# Substitutions in a minibinder against a DUF2283 domain-containing protein

The target is a DUF2283 domain-containing protein from the FCB group.

Target sequence: MKTVSLQITYRKGKPFAAYIYLSRRNGQKSVRTEAISEDFLIDYAQDETPLGIEIVSPGMVSIDEIQAVFDRLRISRPPRIELEPLKAA

Starting binder sequence: PDKERLVEILSKVGVKVRLVRQVGGNLIVVVELPPEKRLEAVRLILEQAKGYDVNILFFPVGSKPYPLINSLADEDQ

Predicted complex (target, then binder):
């Protein structure tokens, strides 16, 4: 289950924003965004497939909190090592 | 930054660069690498890109990043 990709935006050498790309089918597009907290937004396809996780402030959340979002979406957690860049810079 | 130098530096540590683009004060770097190399790649990229906002997109080895890269390229072109 290594279909996820991670994007991190750095400003002044610090993580400023991040996005986790989830699996999508047949060119699905984001049509709805849900704010599940002030730290996390979920992009959904028309069929309600979660397409991505927006992390508003990577410095304000833990890896455990990020993995809990995967639990909420009922998808497998990424290994912690894949998320370490969010906390390293 | 010197994009060719950045690609060369990353290549020497086993990081495959799929894309390096500069749009004004923003640098977009798309890399394919195993998870354990991500921290080293971040340090090297940020060192070379002082003064820029940097967007790094990490892909696992063997993934097919071209749909995401094409989307990024389409937004600029």
């Amino acid at each position: 289950m290594k279909t996820v990709s991670l994007q991190i935006t750095y400003r002044k050498g610090k993580p400023f924003a991040a996005y986790i790309y989830l699996s999508r089918r047949n060119g699905q597009k984001s049509v709805r965004t849900e704010a599940i907290s002030e730290d996390f937004l979920i992009d959904y396809a028309q069929d309600e497939t979660p397409l991505g996780i927006e992390i508003v402030s990577p410095g304000m959340v833990s890896i455990d909190e990020i993995q809990a979002v995967f639990d909420r979406l009922r998808i497998s957690r990424p290994p912690r090592i894949e998320l370490e860049p969010l906390k390293a810079a | 930054p010197d994009k060719e130098r950045l690609v060369e530096i990353l290549s020497k540590v086993g990081v495959k660069v799929r894309l390096v683009r500069q749009v004004g004060g923003n640098l977009i770097v798309v890399v394919e690498l195993p998870p354990e190399k991500r921290l080293e790649a971040v340090r090297l990229i940020l060192e070379q890109a002082k003064g820029y906002d940097v967007n790094i997109l990490f892909f696992p080895v063997g993934s097919k990043p071209y749909p995401l890269i094409n989307s990024l390229a389409d937004e600029d072109q």

All structures and effects on binding described here are computed predictions, not measurements.

## Step 1: L46R

With L46R in helix 2, the binder is predicted to bind about as well as the starting design, which remains the reference. Leucine lies against target Y10 and G13. Arginine keeps the Y10 contact and hydrogen-bonds to the G13 backbone, while small gains and losses occur elsewhere. Its long aliphatic stem may stand in for leucine beside the aromatic ring.

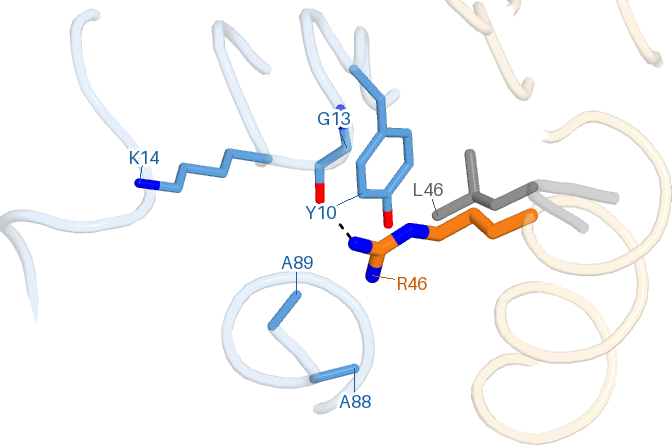
L46R near target Y10 and G13, with the old side chain in gray, the new one in orange and target residues in blue. Only one of the repeated predictions is pictured each time, with dashes for its possible hydrogen bonds; only those that persist from model to model count as bonds in the text.

## Step 2: A49G

The calculation is indifferent to A49G, also in helix 2, and alanine is retained. Neither residue has a persistent contact with the target. Binder P60 comes to rest against target T3, with no evident benefit. Glycine generally destabilizes helices, but no such cost is apparent here.

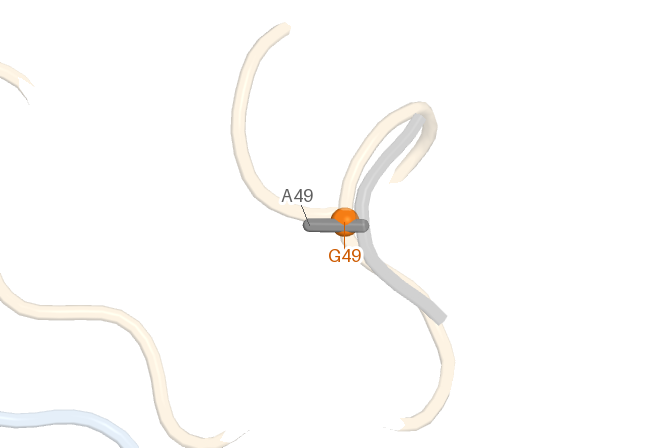
A49G, with no target residue close enough to be drawn.

## Step 3: P35V

P35V in helix 2 leaves predicted binding essentially unchanged and is not carried forward. Proline and valine both sit against target I81 and E82. They are nonpolar and similar in size, which probably lets either fill the same space.

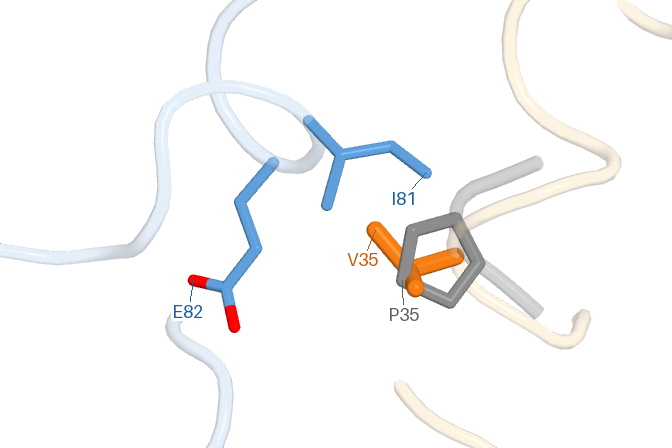
P35V beside target I81 and E82.

## Step 4: D53L

D53L in strand 3 is neither favored nor disfavored, so the reference stands. Aspartate lies alongside target R11 and forms a salt bridge with it, whereas leucine leans on target T9. Either the new contact compensates or the salt bridge contributes little, as is common for charge pairs exposed to water.

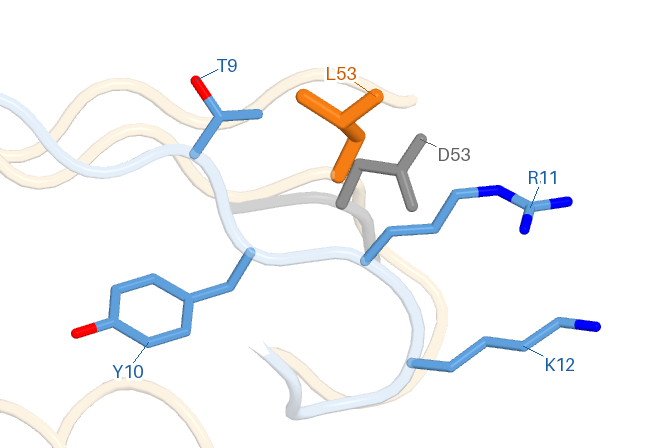
D53L with target T9, Y10, R11 and K12.

## Step 5: V42A

The V42A variant is predicted to bind better and becomes the reference. Valine in helix 2 rests on target Y10, which the smaller alanine only grazes. Nearby, binder R38 gains a hydrogen bond to the backbone of target V4, binder E36 meets target I81, and binder P35 trades I81 for target T3. Binder L46 and N55 lose their packing against target G13 and T9, respectively.

A plausible reading is that removing bulk lets the helix settle more comfortably on the target. A side chain can make a contact and still keep its neighbors from making better ones.

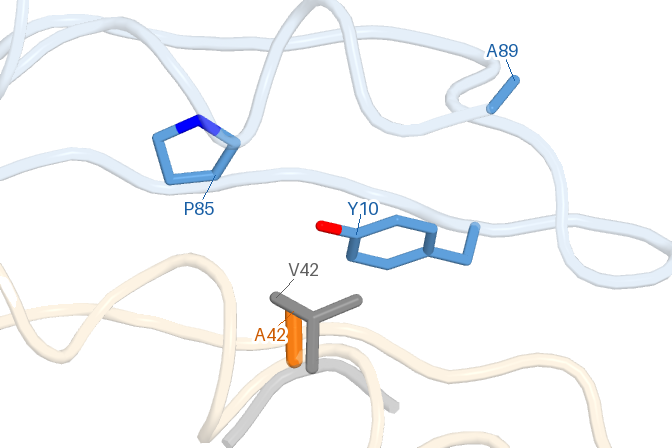
V42A with target Y10, P85 and A89.

## Step 6: S63E

The loop substitution S63E makes no appreciable difference to predicted binding and is set aside. Serine only brushes target S5, while the longer glutamate forms a salt bridge with target K2. That lysine lies near the end of the target chain, where mobility may limit the value of a charge pair.

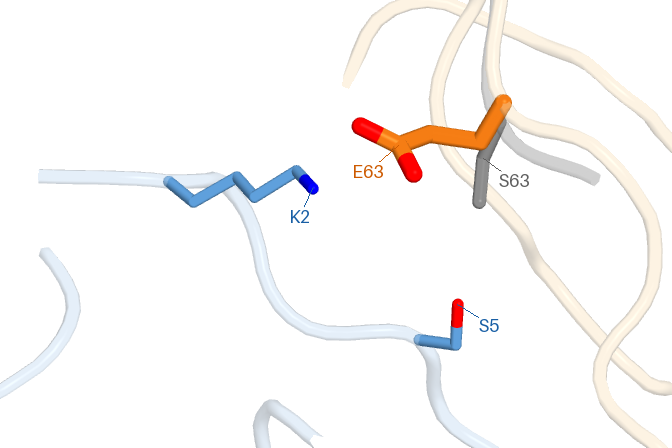
S63E near target K2 and S5.

## Step 7: L68I

L68I is predicted to bind on a par with the reference, so leucine stays. In the current reference, this loop residue has no lasting contact with the target, whereas isoleucine lies against target Y21. Moving the branch point of the side chain thus adds a modelled contact without a detectable advantage.

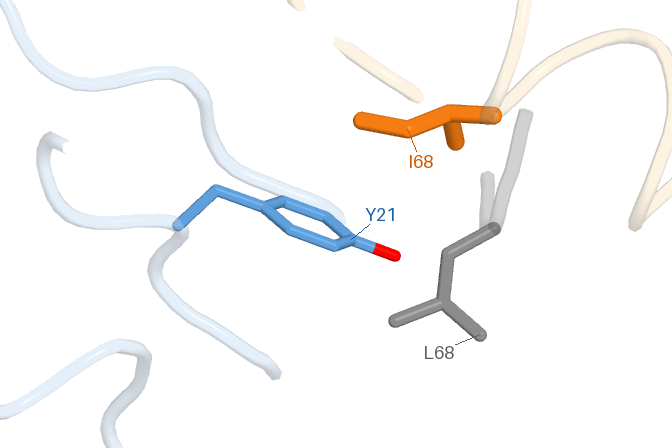
L68I beside target Y21, with the old binder laid onto the new pose.

## Step 8: R38E

R38E in helix 2 is disfavored by the calculation and is dropped. Arginine hydrogen-bonds to the backbone of target V4 and E82 and lies over target P85. Glutamate touches E82 and P85 but makes neither hydrogen bond, and binder P35 slips from target T3 back to I81.

The likely cause is that arginine can donate hydrogen bonds to backbone carbonyls and a carboxylate cannot. A negative charge beside the acidic E82 may add to the penalty.

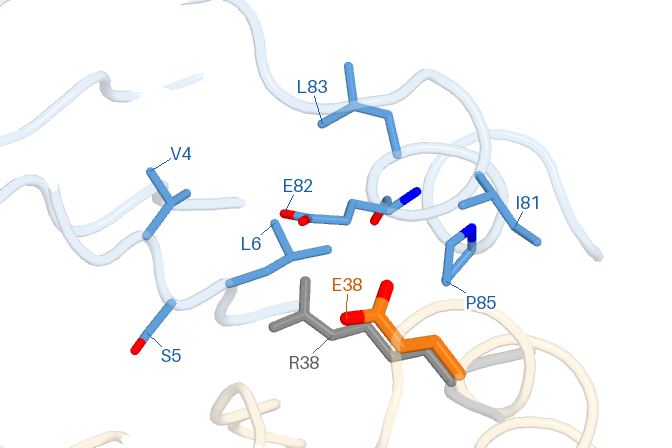
R38E among target residues including V4, E82 and P85.

## Step 9: I56R

With I56R in strand 3, the binder is predicted to bind worse, and isoleucine is kept. I56 pairs its backbone with that of target I8 and sets its side chain against target Y10. Arginine loses both interactions and contacts target Q7 instead, and the binder shifts on the target.

In the new pose, binder R38 exchanges its hydrogen bond to the backbone of target E82 for a salt bridge, and binder N55 loses contact with target Q7. New contacts from binder L39 and D53 do not make up the difference. Isoleucine, being β-branched and nonpolar, probably suits both the strand conformation and the neighboring aromatic ring better than a long, charged residue does.

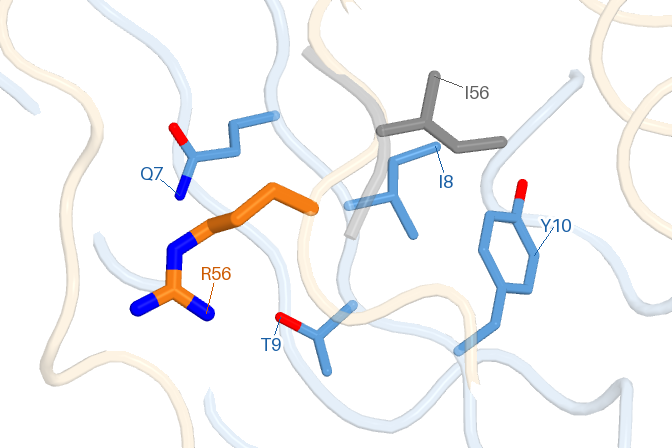
I56R alongside target Q7, I8, T9 and Y10.

## Step 10: P35W

The P35W variant is predicted to bind far worse than the reference and is discarded. Proline now contacts target T3 and E82. Tryptophan contacts I81 and E82 instead, and binder E36 loses its hold on I81. The large indole may crowd this end of helix 2 and undo the arrangement that accompanies V42A, although the contact changes alone do not explain the size of the drop.

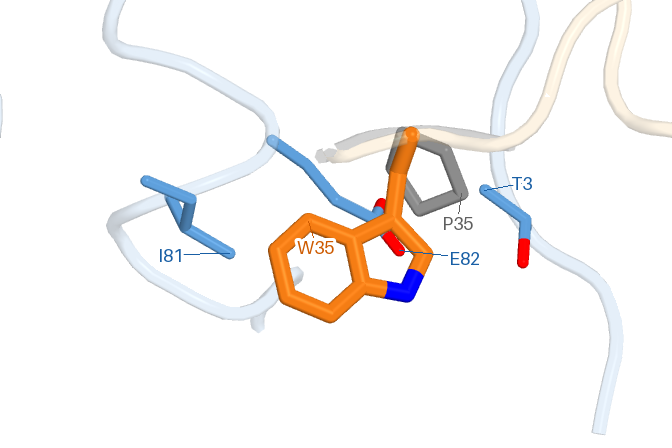
P35W with target T3, I81 and E82.

## Step 11: P35H

The calculation disfavors P35H, and proline remains in the reference. Like tryptophan, histidine gives up target T3 and sits against I81 and E82. Here binder E36 keeps its contact, and binder L39 gains one with target E84.

The series suggests a size limit: valine is tolerated, histidine is costly and tryptophan much more so. Valine, however, is assessed without V42A, so the backgrounds are not identical.

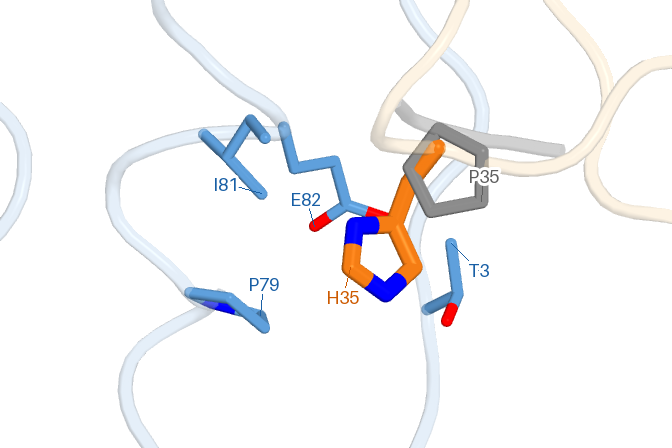
P35H with target T3, P79, I81 and E82.

## Step 12: I69K

I69K, in the loop after strand 3, is favored by the calculation and joins V42A in the reference. Isoleucine makes no sustained contact with the target. Lysine lies along target Y19 and forms a salt bridge with target D43, while its backbone hydrogen-bonds to target Q7 and Y21. In addition, the backbone of binder P67 bonds to Y21, binder Y66 meets target S5, and binder N55 regains its packing against target T9.

The substitution appears to anchor the loop on the target. Lysine offers a hydrocarbon stem for the aromatic ring and a charged tip for the acid, but their contributions cannot be separated here from that of the backbone bonds.

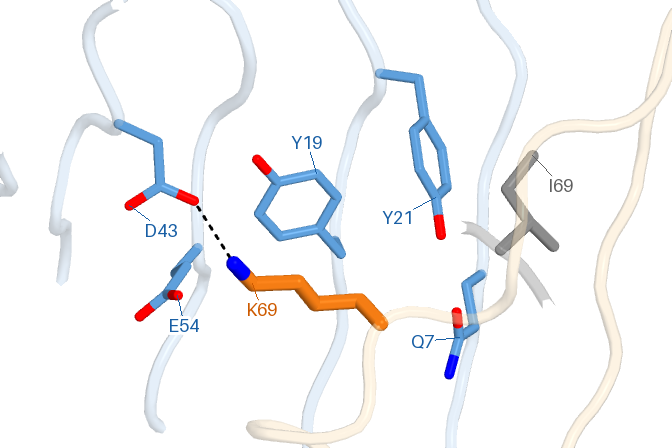
I69K with target Q7, Y19, Y21 and D43, with the old binder laid onto the new pose.

## Step 13: Y66P

Y66P, in the same loop, is predicted to bind better and is carried forward with V42A+I69K. Tyrosine contacts target S5, Y21 and R24, and proline keeps only S5 and Y21, so the contacts do not account for the gain. Proline restricts backbone rotation and, next to binder P67, may hold the loop closer to its bound shape.

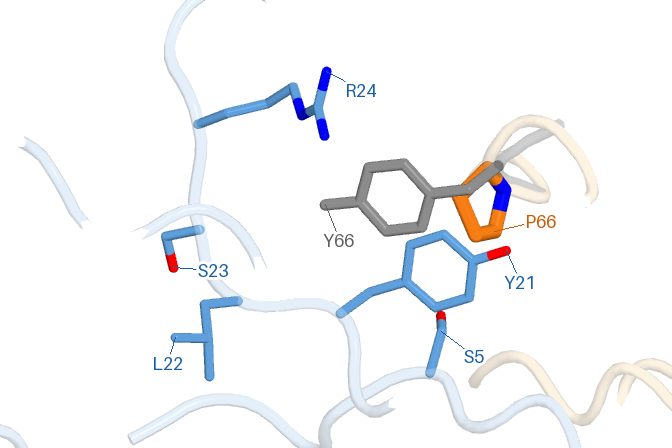
Y66P near target S5, Y21 and R24.

## Step 14: E36Y

Predicted binding holds steady with E36Y in helix 2, and glutamate is retained. Both side chains rest against target I81, and no other contact changes. An aromatic ring might seem the better partner for isoleucine, but this contact appears to depend little on which of the two residues supplies it.

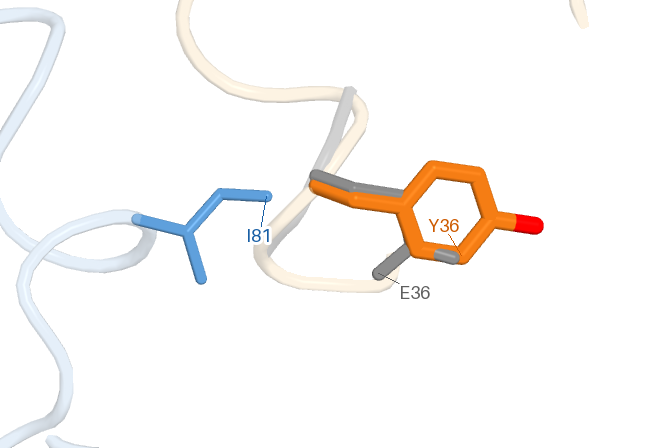
E36Y beside target I81.

## Step 15: A73E

A73E in helix 3 is neutral in the calculation and is not adopted. Alanine has no regular partner on the target, and glutamate makes only glancing contact with target R11. The charges are complementary, but they probably meet too loosely to matter.

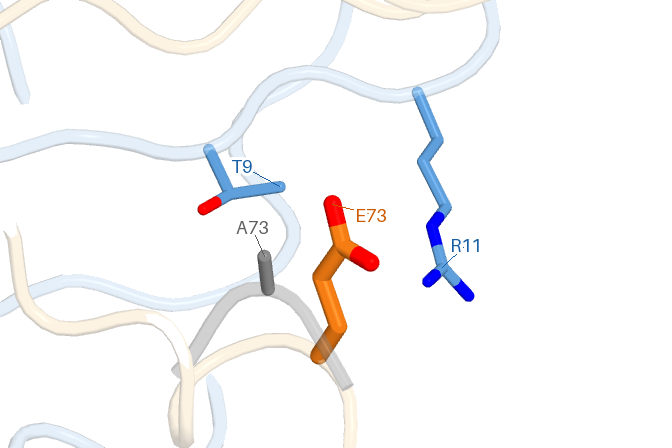
A73E near target T9 and R11.

## Step 16: D53N

The D53N variant is predicted to bind much like the reference, which keeps aspartate. The neutral amide gives up the salt bridge with target R11 and only skims Y10 and R11. Together with D53L, this suggests that the charge at this strand 3 position is dispensable.

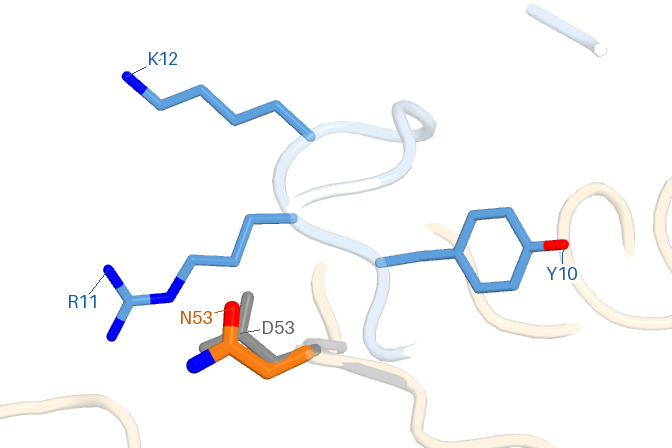
D53N with target Y10, R11 and K12.

## Step 17: D76H

The calculation shows no preference for D76H in helix 3, and the reference is unchanged. Aspartate makes no consistent target contact, and histidine just reaches target F16. The position is probably too peripheral for the rings to pack usefully.

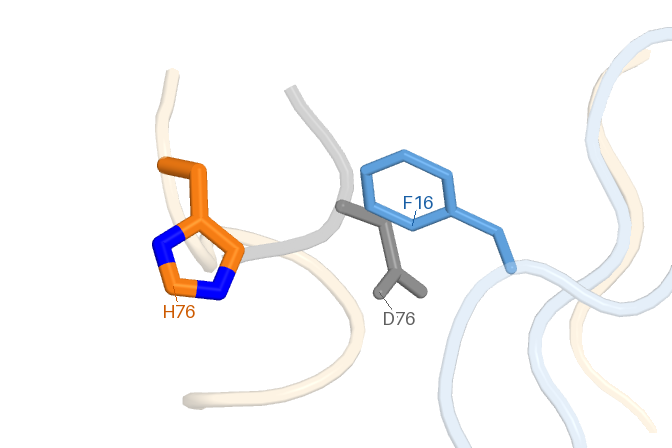
D76H near target F16, with the old binder laid onto the new pose.

## Step 18: K69Y

K69Y is predicted to bind about as well as the reference, so lysine stays. Tyrosine preserves the backbone hydrogen bonds to target Q7 and Y21 and the contact with target Y19. It loses the packing against Y21 and the salt bridge with target D43, but hydrogen-bonds to target E54.

The D43 salt bridge therefore seems replaceable. Unlike isoleucine, both lysine and tyrosine can extend across Y19 and present a polar tip to an acid, which may be what keeps the loop docked.

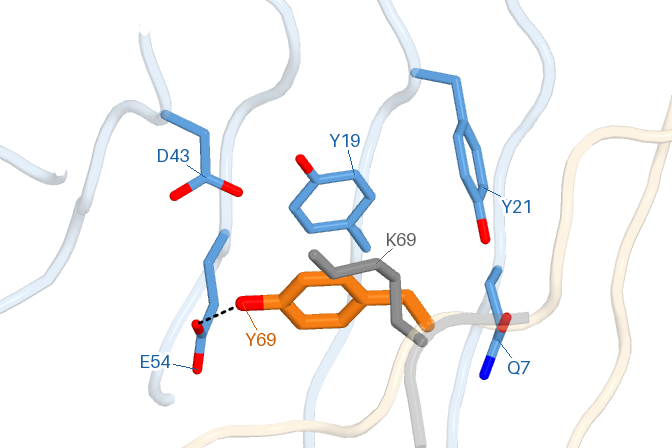
K69Y with target Q7, Y19, Y21, D43 and E54.

## Final design: V42A+Y66P+I69K

The best design of the series carries V42A+Y66P+I69K. It is predicted to bind far better than the starting design, and its interface is modelled with confidence.

Final binder sequence: PDKERLVEILSKVGVKVRLVRQVGGNLIVVVELPPEKRLEAARLILEQAKGYDVNILFFPVGSKPPPLKNSLADEDQ

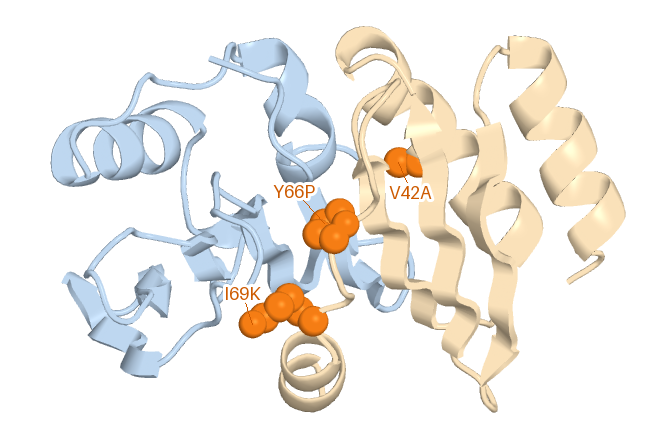
The final complex, with the target in pale blue, the binder in pale orange and the side chains that differ from the start as orange spheres.

## What the predictions favor against this target

The modelled interface is built on strand pairing: binder V54, I56 and F58 form backbone hydrogen bonds with target Y10, I8 and L6, respectively. The predictions favor nonpolar isoleucine over arginine at position 56, next to target Y10. Binder L57 and F58 add side-chain packing, although neither is varied here.

In helix 2, the calculation favors a compact residue at position 35, arginine at 38 to bond with the target backbone at V4 and E82, and alanine over valine at 42. In the loop, it favors proline at 66 and a long side chain with a polar tip, lysine or tyrosine, at 69, where the binder backbone engages target Q7 and Y21.

The substitutions to avoid, on these predictions, are bulky aromatic rings at binder position 35, an acid at 38 and a long, charged residue at 56. Adding or removing peripheral charge pairs, as at binder positions 63 and 53, is expected to change binding little.